# Designing a minibinder against a mycobacterial NTF2 family protein

An arginine on the target's first helix stands out in this binding site, offering both a positive charge for salt bridges and a long stem to pack against. The target is a nuclear transport factor 2 (NTF2) family protein from Mycobacteriaceae, possibly a single domain of it, and the binder has 88 residues.

Target sequence: MSAEVNRALTLRFFDHWFSGRIDDALALVAEDFTFTVPGDPARFPLAGTYDRTGWTDMLARVGAVMPEGVSADILACVADDEQAVVVAHTFGTSRTGRRYDNDLCYVVRIADGRLASCREYLETIHANDVLAEGV

Starting binder: NELKALLKEQEPQPDAILEYLIENNGGYLDIEKAERLLLELMQSVLKDRGLEHSPEEILEAIREYLEENEEKIRKIEEEERERQRRRQ

Structure prediction before any mutation:
Amino acid sequence: MSAEVNRALTLRFFDHWFSGRIDDALALVAEDFTFTVPGDPARFPLAGTYDRTGWTDMLARVGAVMPEGVSADILACVADDEQAVVVAHTFGTSRTGRRYDNDLCYVVRIADGRLASCREYLETIHANDVLAEGV
Amino acid sequence: NELKALLKEQEPQPDAILEYLIENNGGYLDIEKAERLLLELMQSVLKDRGLEHSPEEILEAIREYLEENEEKIRKIEEEERERQRRRQ
């Protein structure tokens, strides 16, 4: 698939996700899609590799801490014929009034016109401080 | 025809491509770019299924698809232009 098609699919996935249209986001991914948050789960409980159901469960757990949701500004998207990289700033306010502001890099692989995997690299100390209050 | 039906089967991928192009062109669909990107999608789908069709046959089906979805496309364009005005 061309870089521009992969860029289009990736950006639409993120738009659906961060607009709360989770079913629409899932319609763009493969059946065996995986979402990975690298890290040591003993120190950062959100770390792990999630299938489609696991990813939606993780989003629900984050939503419990962030009742108004997490917003994203897409700062960059670079794609080639196999993958795309998205740089984003995500932000919001927790249930207890704590501010969440994080800079992220997502690495997405595309195969057969569908997102096959997404890896989320984020600043984990701040994420743990804010999001762990609900974990 | 068969190719047009196959393209429709690929939704939501065609929809995602059209929405992306509209967003990145000020709320208007660039038809030539849409044809090019949908051709790339269809060539990949056809290759995966072991089917061979000329680019001209595929483009004909794409043009029919775009024509049949003209009202949906116009609605997407209008919604995007309104969204962009609200951001300013």

All structures and outcomes here are computed, with binding assessed by scoring predicted complexes rather than by measurement.

That arginine is target R12. At the start, binder helix 1 meets it with A16, E19, Y20 and E23, and reaches target L9, G113 and R114 with Q13. Binder helix 2 covers the target's N-terminus, including M1, S2, E4 and V5. Each design is made from, and compared with, the best so far, called the parent sequence.

## Q13->T

What happens when threonine replaces this glutamine in binder helix 1? Computed binding goes down sharply. Q13 packs against target L9 and R114 and hydrogen-bonds to the backbone of G113, whereas the variant cannot be placed with confidence. Threonine is polar too, but probably too short to reach that backbone. Q13 stays.

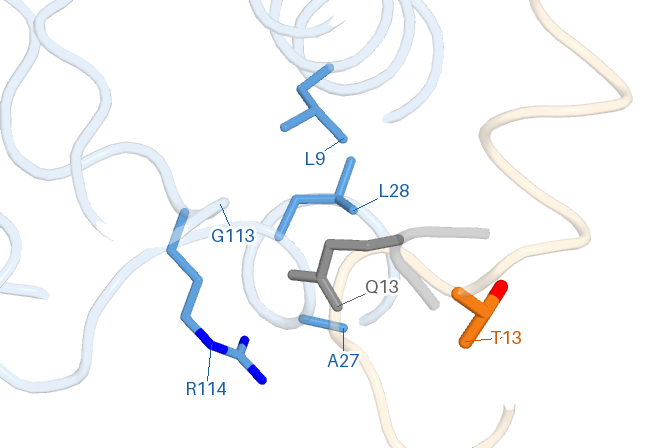
Q13->T overlaid on the parent's pose near target L9, A27, L28, G113 and R114, with the old side chain gray, the new one orange and target residues blue. Here and below, any dashes link polar atoms that lie close in one sampled model; the description keeps to bonds found in a majority of the models.

## E40->N

How does asparagine fare at position 40, in binder helix 2? It is predicted to be very damaging. E40 hydrogen-bonds to target S2, and with asparagine no reliable binding mode emerges. A neutral amide is generally a weaker acceptor than a carboxylate, so the lost charge may be responsible. The parent sequence stands.

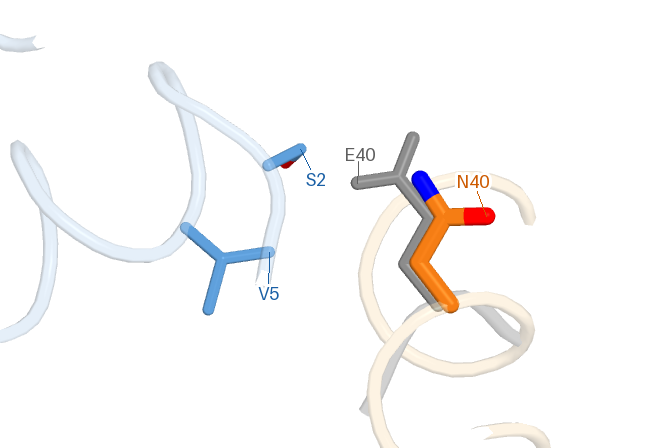
E40->N superposed on the parent's pose, beside target S2 and V5.

## E40->G

What does glycine do at the same position? The modelled interface deteriorates severely, and the binder's placement is uncertain. Glycine has no side chain to bond with target S2, and its flexibility may also loosen helix 2. E40 is retained.

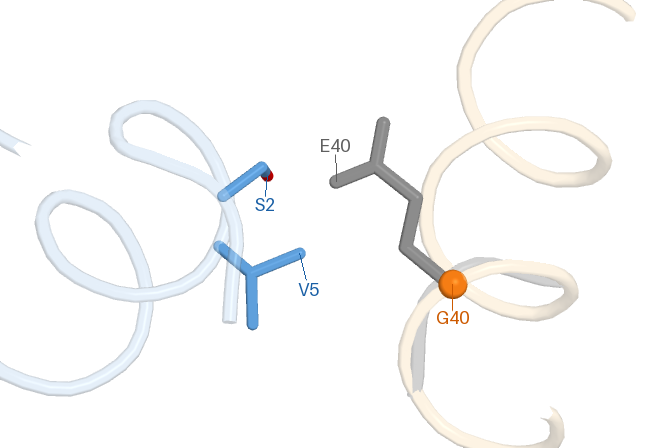
E40->G laid onto the parent's pose, with target S2 and V5.

## N24->Q

What follows from lengthening this amide in binder helix 1? Computed binding goes up. Neither N24 nor Q24 touches the target consistently, so contacts do not explain the gain. Glutamine suits helices better than asparagine and may steady this one. Q24 enters the parent sequence.

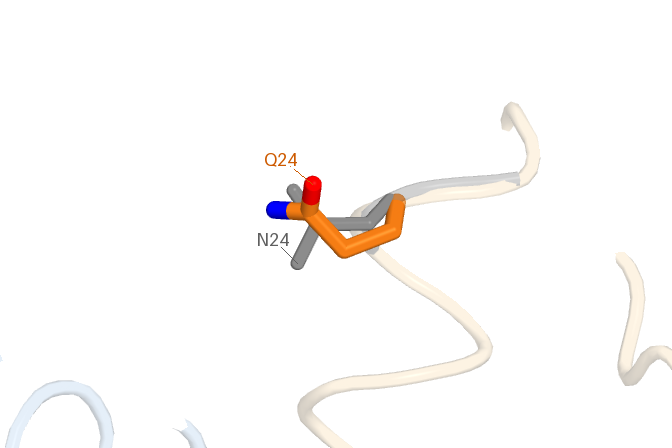
N24->Q, with no target residue near enough to be drawn.

## Q13->K

How does lysine compare with glutamine at binder position 13? It is far inferior by the score. In the parent, Q13 lies against target L9 and bonds to the G113 backbone, but the lysine variant has no dependable pose. Lysine has ample reach, yet it lacks the amide and may bring a positive charge too close to target R114. It is discarded.

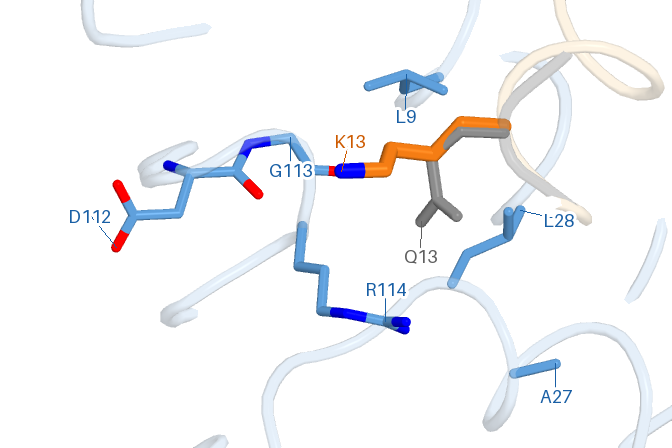
Q13->K overlaid on the parent's pose, among target L9, A27, L28, D112, G113 and R114.

## E19->N

What is the effect of asparagine at position 19 of binder helix 1? Computed binding goes down. E19 packs against target R12 and forms a salt bridge with it. N19 keeps the packing but offers only a neutral hydrogen bond. Binder Y20 also loses touch with target R7, and binder L41 with target M1. The arginine appears to prefer a charged partner, and E19 remains.

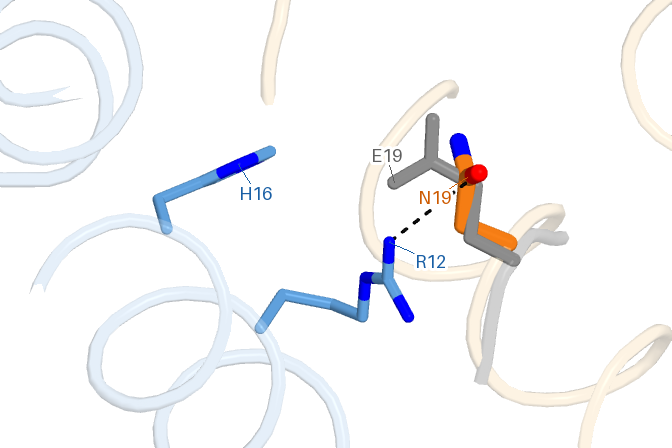
E19->N beside target R12 and H16.

## P14->A

What comes of exchanging this proline in binder helix 1 for alanine? The modelled interface improves greatly. Neither residue has a steady contact with the target. Next door, however, binder Q13 gains a hydrogen bond to the backbone of target A27, while binder L41 loses its packing on target M1. Proline lacks the backbone NH that a helix uses for hydrogen bonding, so alanine plausibly gives a more regular helix and seats Q13 better. A14 is carried forward.

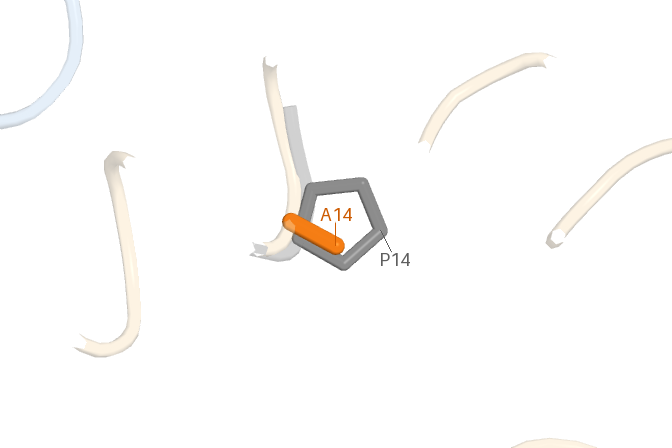
P14->A, which has no target residue close enough to show.

## A16->Q

What happens with glutamine at position 16 of binder helix 1? Computed binding goes down steeply. A16 nestles against target L9, R12 and L28, and the variant yields no trustworthy pose. This snug, largely nonpolar spot probably has room for a methyl group but not for a long polar side chain. The parent sequence keeps A16.

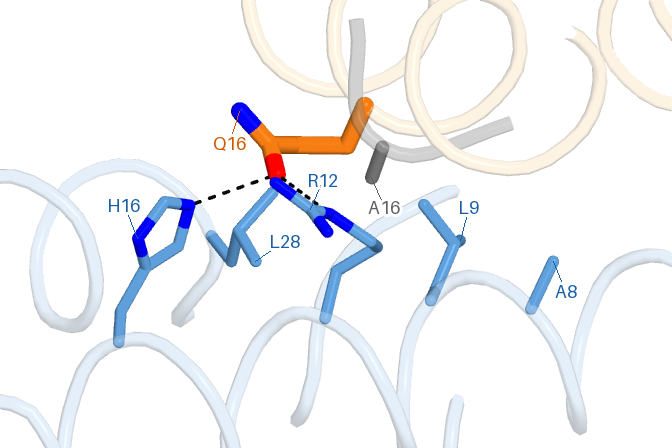
A16->Q superposed on the parent's pose, surrounded by target A8, L9, R12, H16 and L28.

## Q13->L

How does leucine perform at binder position 13? It is inferior by the score, though less drastically than threonine or lysine. In this parent, Q13 packs against target L9, L28 and R114 and hydrogen-bonds to the backbones of A27 and G113. L13 rests on L28, G113 and R114 but loses those bonds and the L9 contact. A salt bridge gained between binder R36 and target E4 does not make up the difference. All three replacements suggest that an amide at glutamine's reach is what fits here, and Q13 is kept.

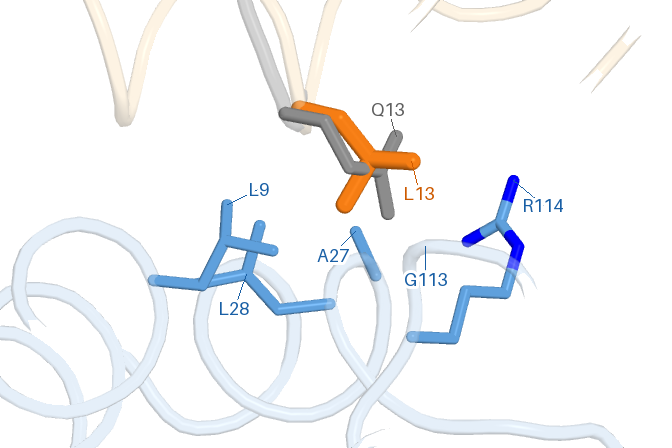
Q13->L among target L9, A27, L28, G113 and R114.

## Q10->F

What does phenylalanine do at position 10 of binder helix 1? It is predicted to be advantageous. Q10 only grazes target R114, whereas F10 lies across D112, G113 and R114, where a flat ring can cover backbone and side-chain stems.

Other contacts shift too. Binder E9 and R36 gain salt bridges with target R114 and E4 respectively, and binder I17 meets target V5. Binder Q13 gives up its A27 bond and R114 packing, and binder K33 loses a salt bridge with target E4. The gain may therefore extend beyond the ring's own contacts. F10 joins the parent sequence.

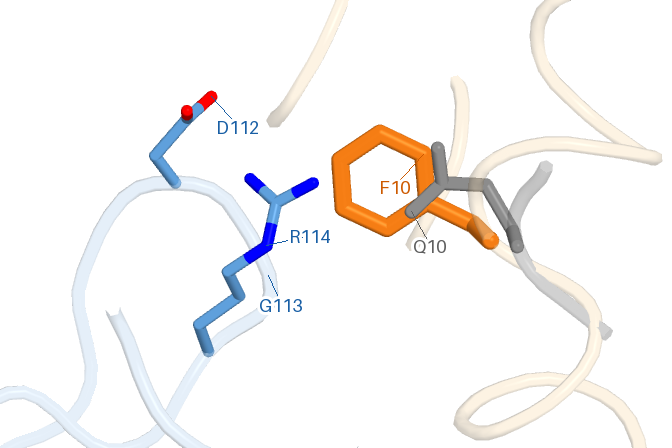
Q10->F next to target D112, G113 and R114.

## F10->L

How does leucine compare with phenylalanine at this position? Computed binding is essentially unchanged. L10 merely brushes target R114, giving up the ring's packing across D112 to R114, while binder Y20 gains a hydrogen bond to target E4. That packing is apparently dispensable, so it cannot fully explain the benefit of F10. With no clear gain, F10 stays.

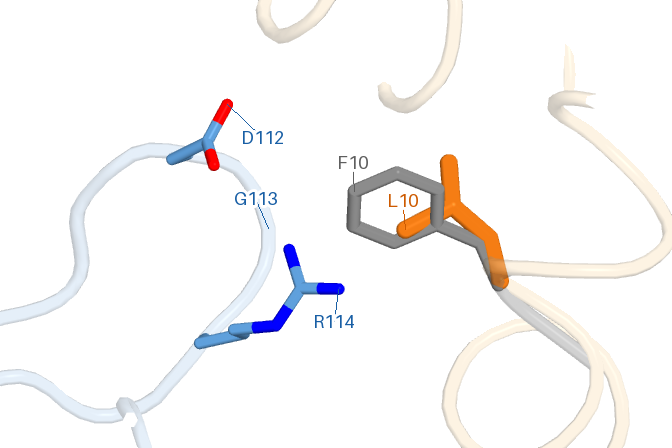
F10->L alongside target D112, G113 and R114.

## F10->M

What about methionine at binder position 10? It is predicted to be tolerated, scoring about level with the parent. Of the residues the ring covers, M10 packs only against target G113. Binder V45 gains contact with target D112, and binder D48 loses its hydrogen bond to that residue's backbone. The position seems to accept hydrophobic side chains of various shapes. The parent sequence is unchanged.

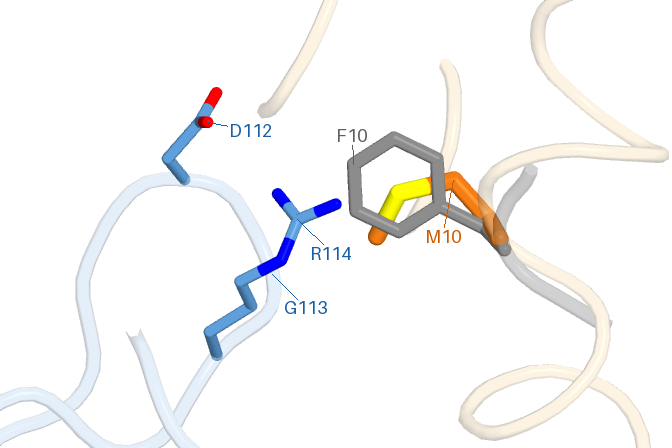
F10->M facing target D112, G113 and R114.

## I17->L

What results from swapping isoleucine for its isomer in binder helix 1? The modelled interface holds steady. I17 packs against target V5, and L17 touches both V5 and L9, although binder Y20 loses contact with target R7. Either shape seems to suit this nonpolar patch, and I17 is retained.

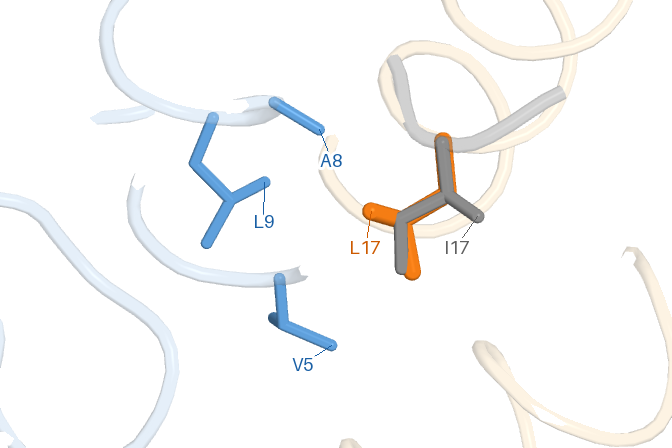
I17->L near target V5, A8 and L9.

## E40->D

How does aspartate fare at binder position 40? It is predicted to be tolerated, with no real change. E40 touches and hydrogen-bonds to target S2. D40 bonds to both the side chain and backbone of S2 and packs against M1, S2 and V5. Elsewhere, binder K33 gains a salt bridge with target E4. Around target D112, binder D48 trades its hydrogen bond for packing, and binder R49 loses a salt bridge.

Aspartate is about the size of asparagine, which fared so poorly in an earlier parent, so charge probably matters more than length. The parent sequence keeps E40.

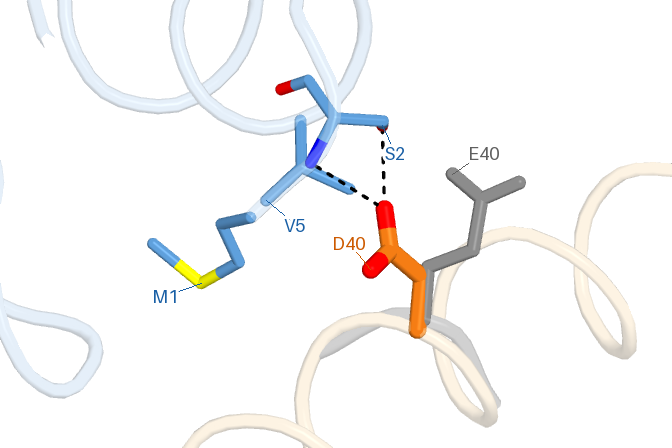
E40->D beside target M1, S2 and V5.

## E9->Q

What happens when position 9 of binder helix 1 loses its charge? Computed binding stays about the same. E9 forms a salt bridge with target R114, which Q9 hardly reaches. Binder Y20 gains a hydrogen bond to target E4, and binder D48 loses its bond to the target D112 backbone. The bridge seems to add little, perhaps because water competes for it. E9 remains.

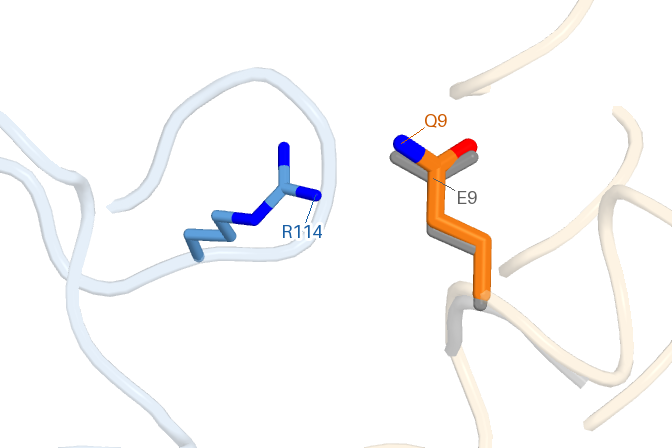
Close-up of E9->Q and target R114.

## R36->K

How does lysine compare with arginine at position 36 of binder helix 2? The two are about equal by the score. R36 forms a salt bridge with target E4, while K36 makes no lasting contact. Binder Y20 picks up a hydrogen bond to E4, which may compensate. This bridge also looks optional, and the substitution is not adopted.

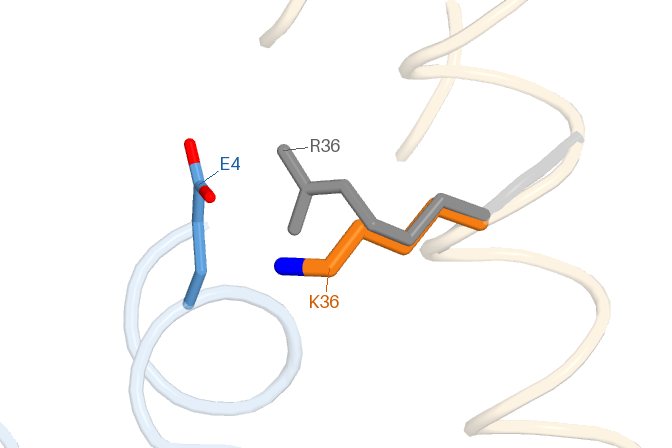
Close-up of R36->K and target E4.

## E40->R

What follows from reversing the charge at binder position 40? The modelled interface deteriorates badly. E40 rests against target S2 and hydrogen-bonds to it, but the arginine variant has no convincing pose. Arginine is a bulky hydrogen-bond donor, whereas S2, at the start of a target helix with free backbone NH groups, probably calls for an acceptor. E40 stays.

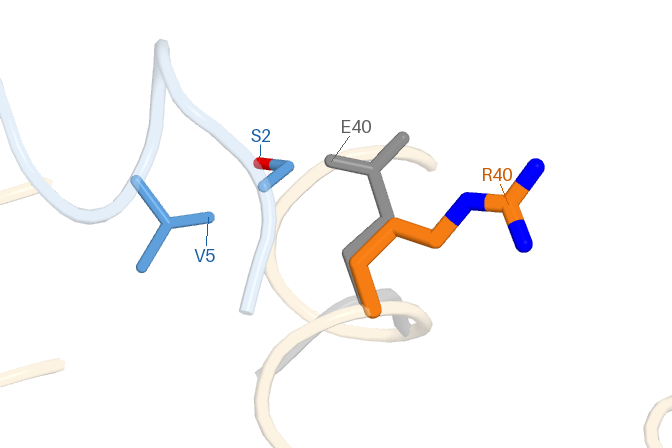
E40->R laid onto the parent's pose, near target S2 and V5.

## The resulting design

The best design is Q10->F + P14->A + N24->Q. It is far superior to the starting binder by the score, and its interface is predicted with confidence.

Final binder: NELKALLKEFEPQADAILEYLIEQNGGYLDIEKAERLLLELMQSVLKDRGLEHSPEEILEAIREYLEENEEKIRKIEEEERERQRRRQ

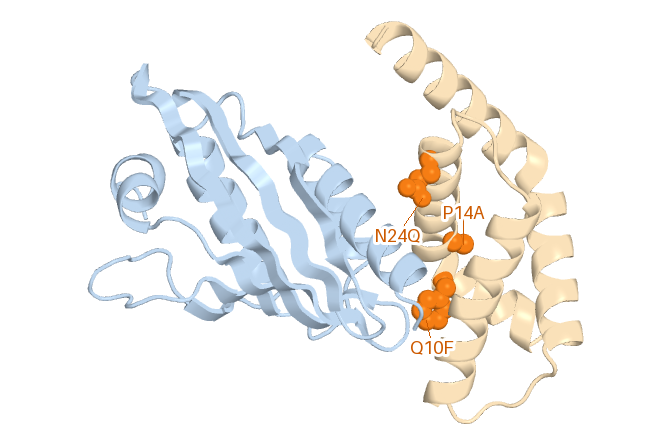
The whole final complex, with the target pale blue, the binder pale orange and the side chains that differ from the start as orange spheres.

## What this target wants from a binder

The predictions favor glutamine at binder position 13, bonding to the target's G113 backbone, and a small residue such as alanine at 16, against target R12 and L28. They also favor acidic side chains at 19, pairing with target R12, and at 40, where either glutamate or aspartate can engage target S2.

Binder position 10 does well with phenylalanine, leucine or methionine, and 17 with isoleucine or leucine. The salt bridges from binder E9 and R36 each appear expendable. Binder Y20 covers target E4, R7, A8 and L11, and binder L37, L41 and S44 lie against the target's N-terminal stretch, but these positions are not varied, so their preferences are unknown.

Away from direct contact, the predictions favor the helix-friendly residues alanine at binder position 14 and glutamine at 24. They argue against proline at 14, threonine, lysine or leucine at 13, a long polar side chain at 16, and losing the negative charge at 19 or 40.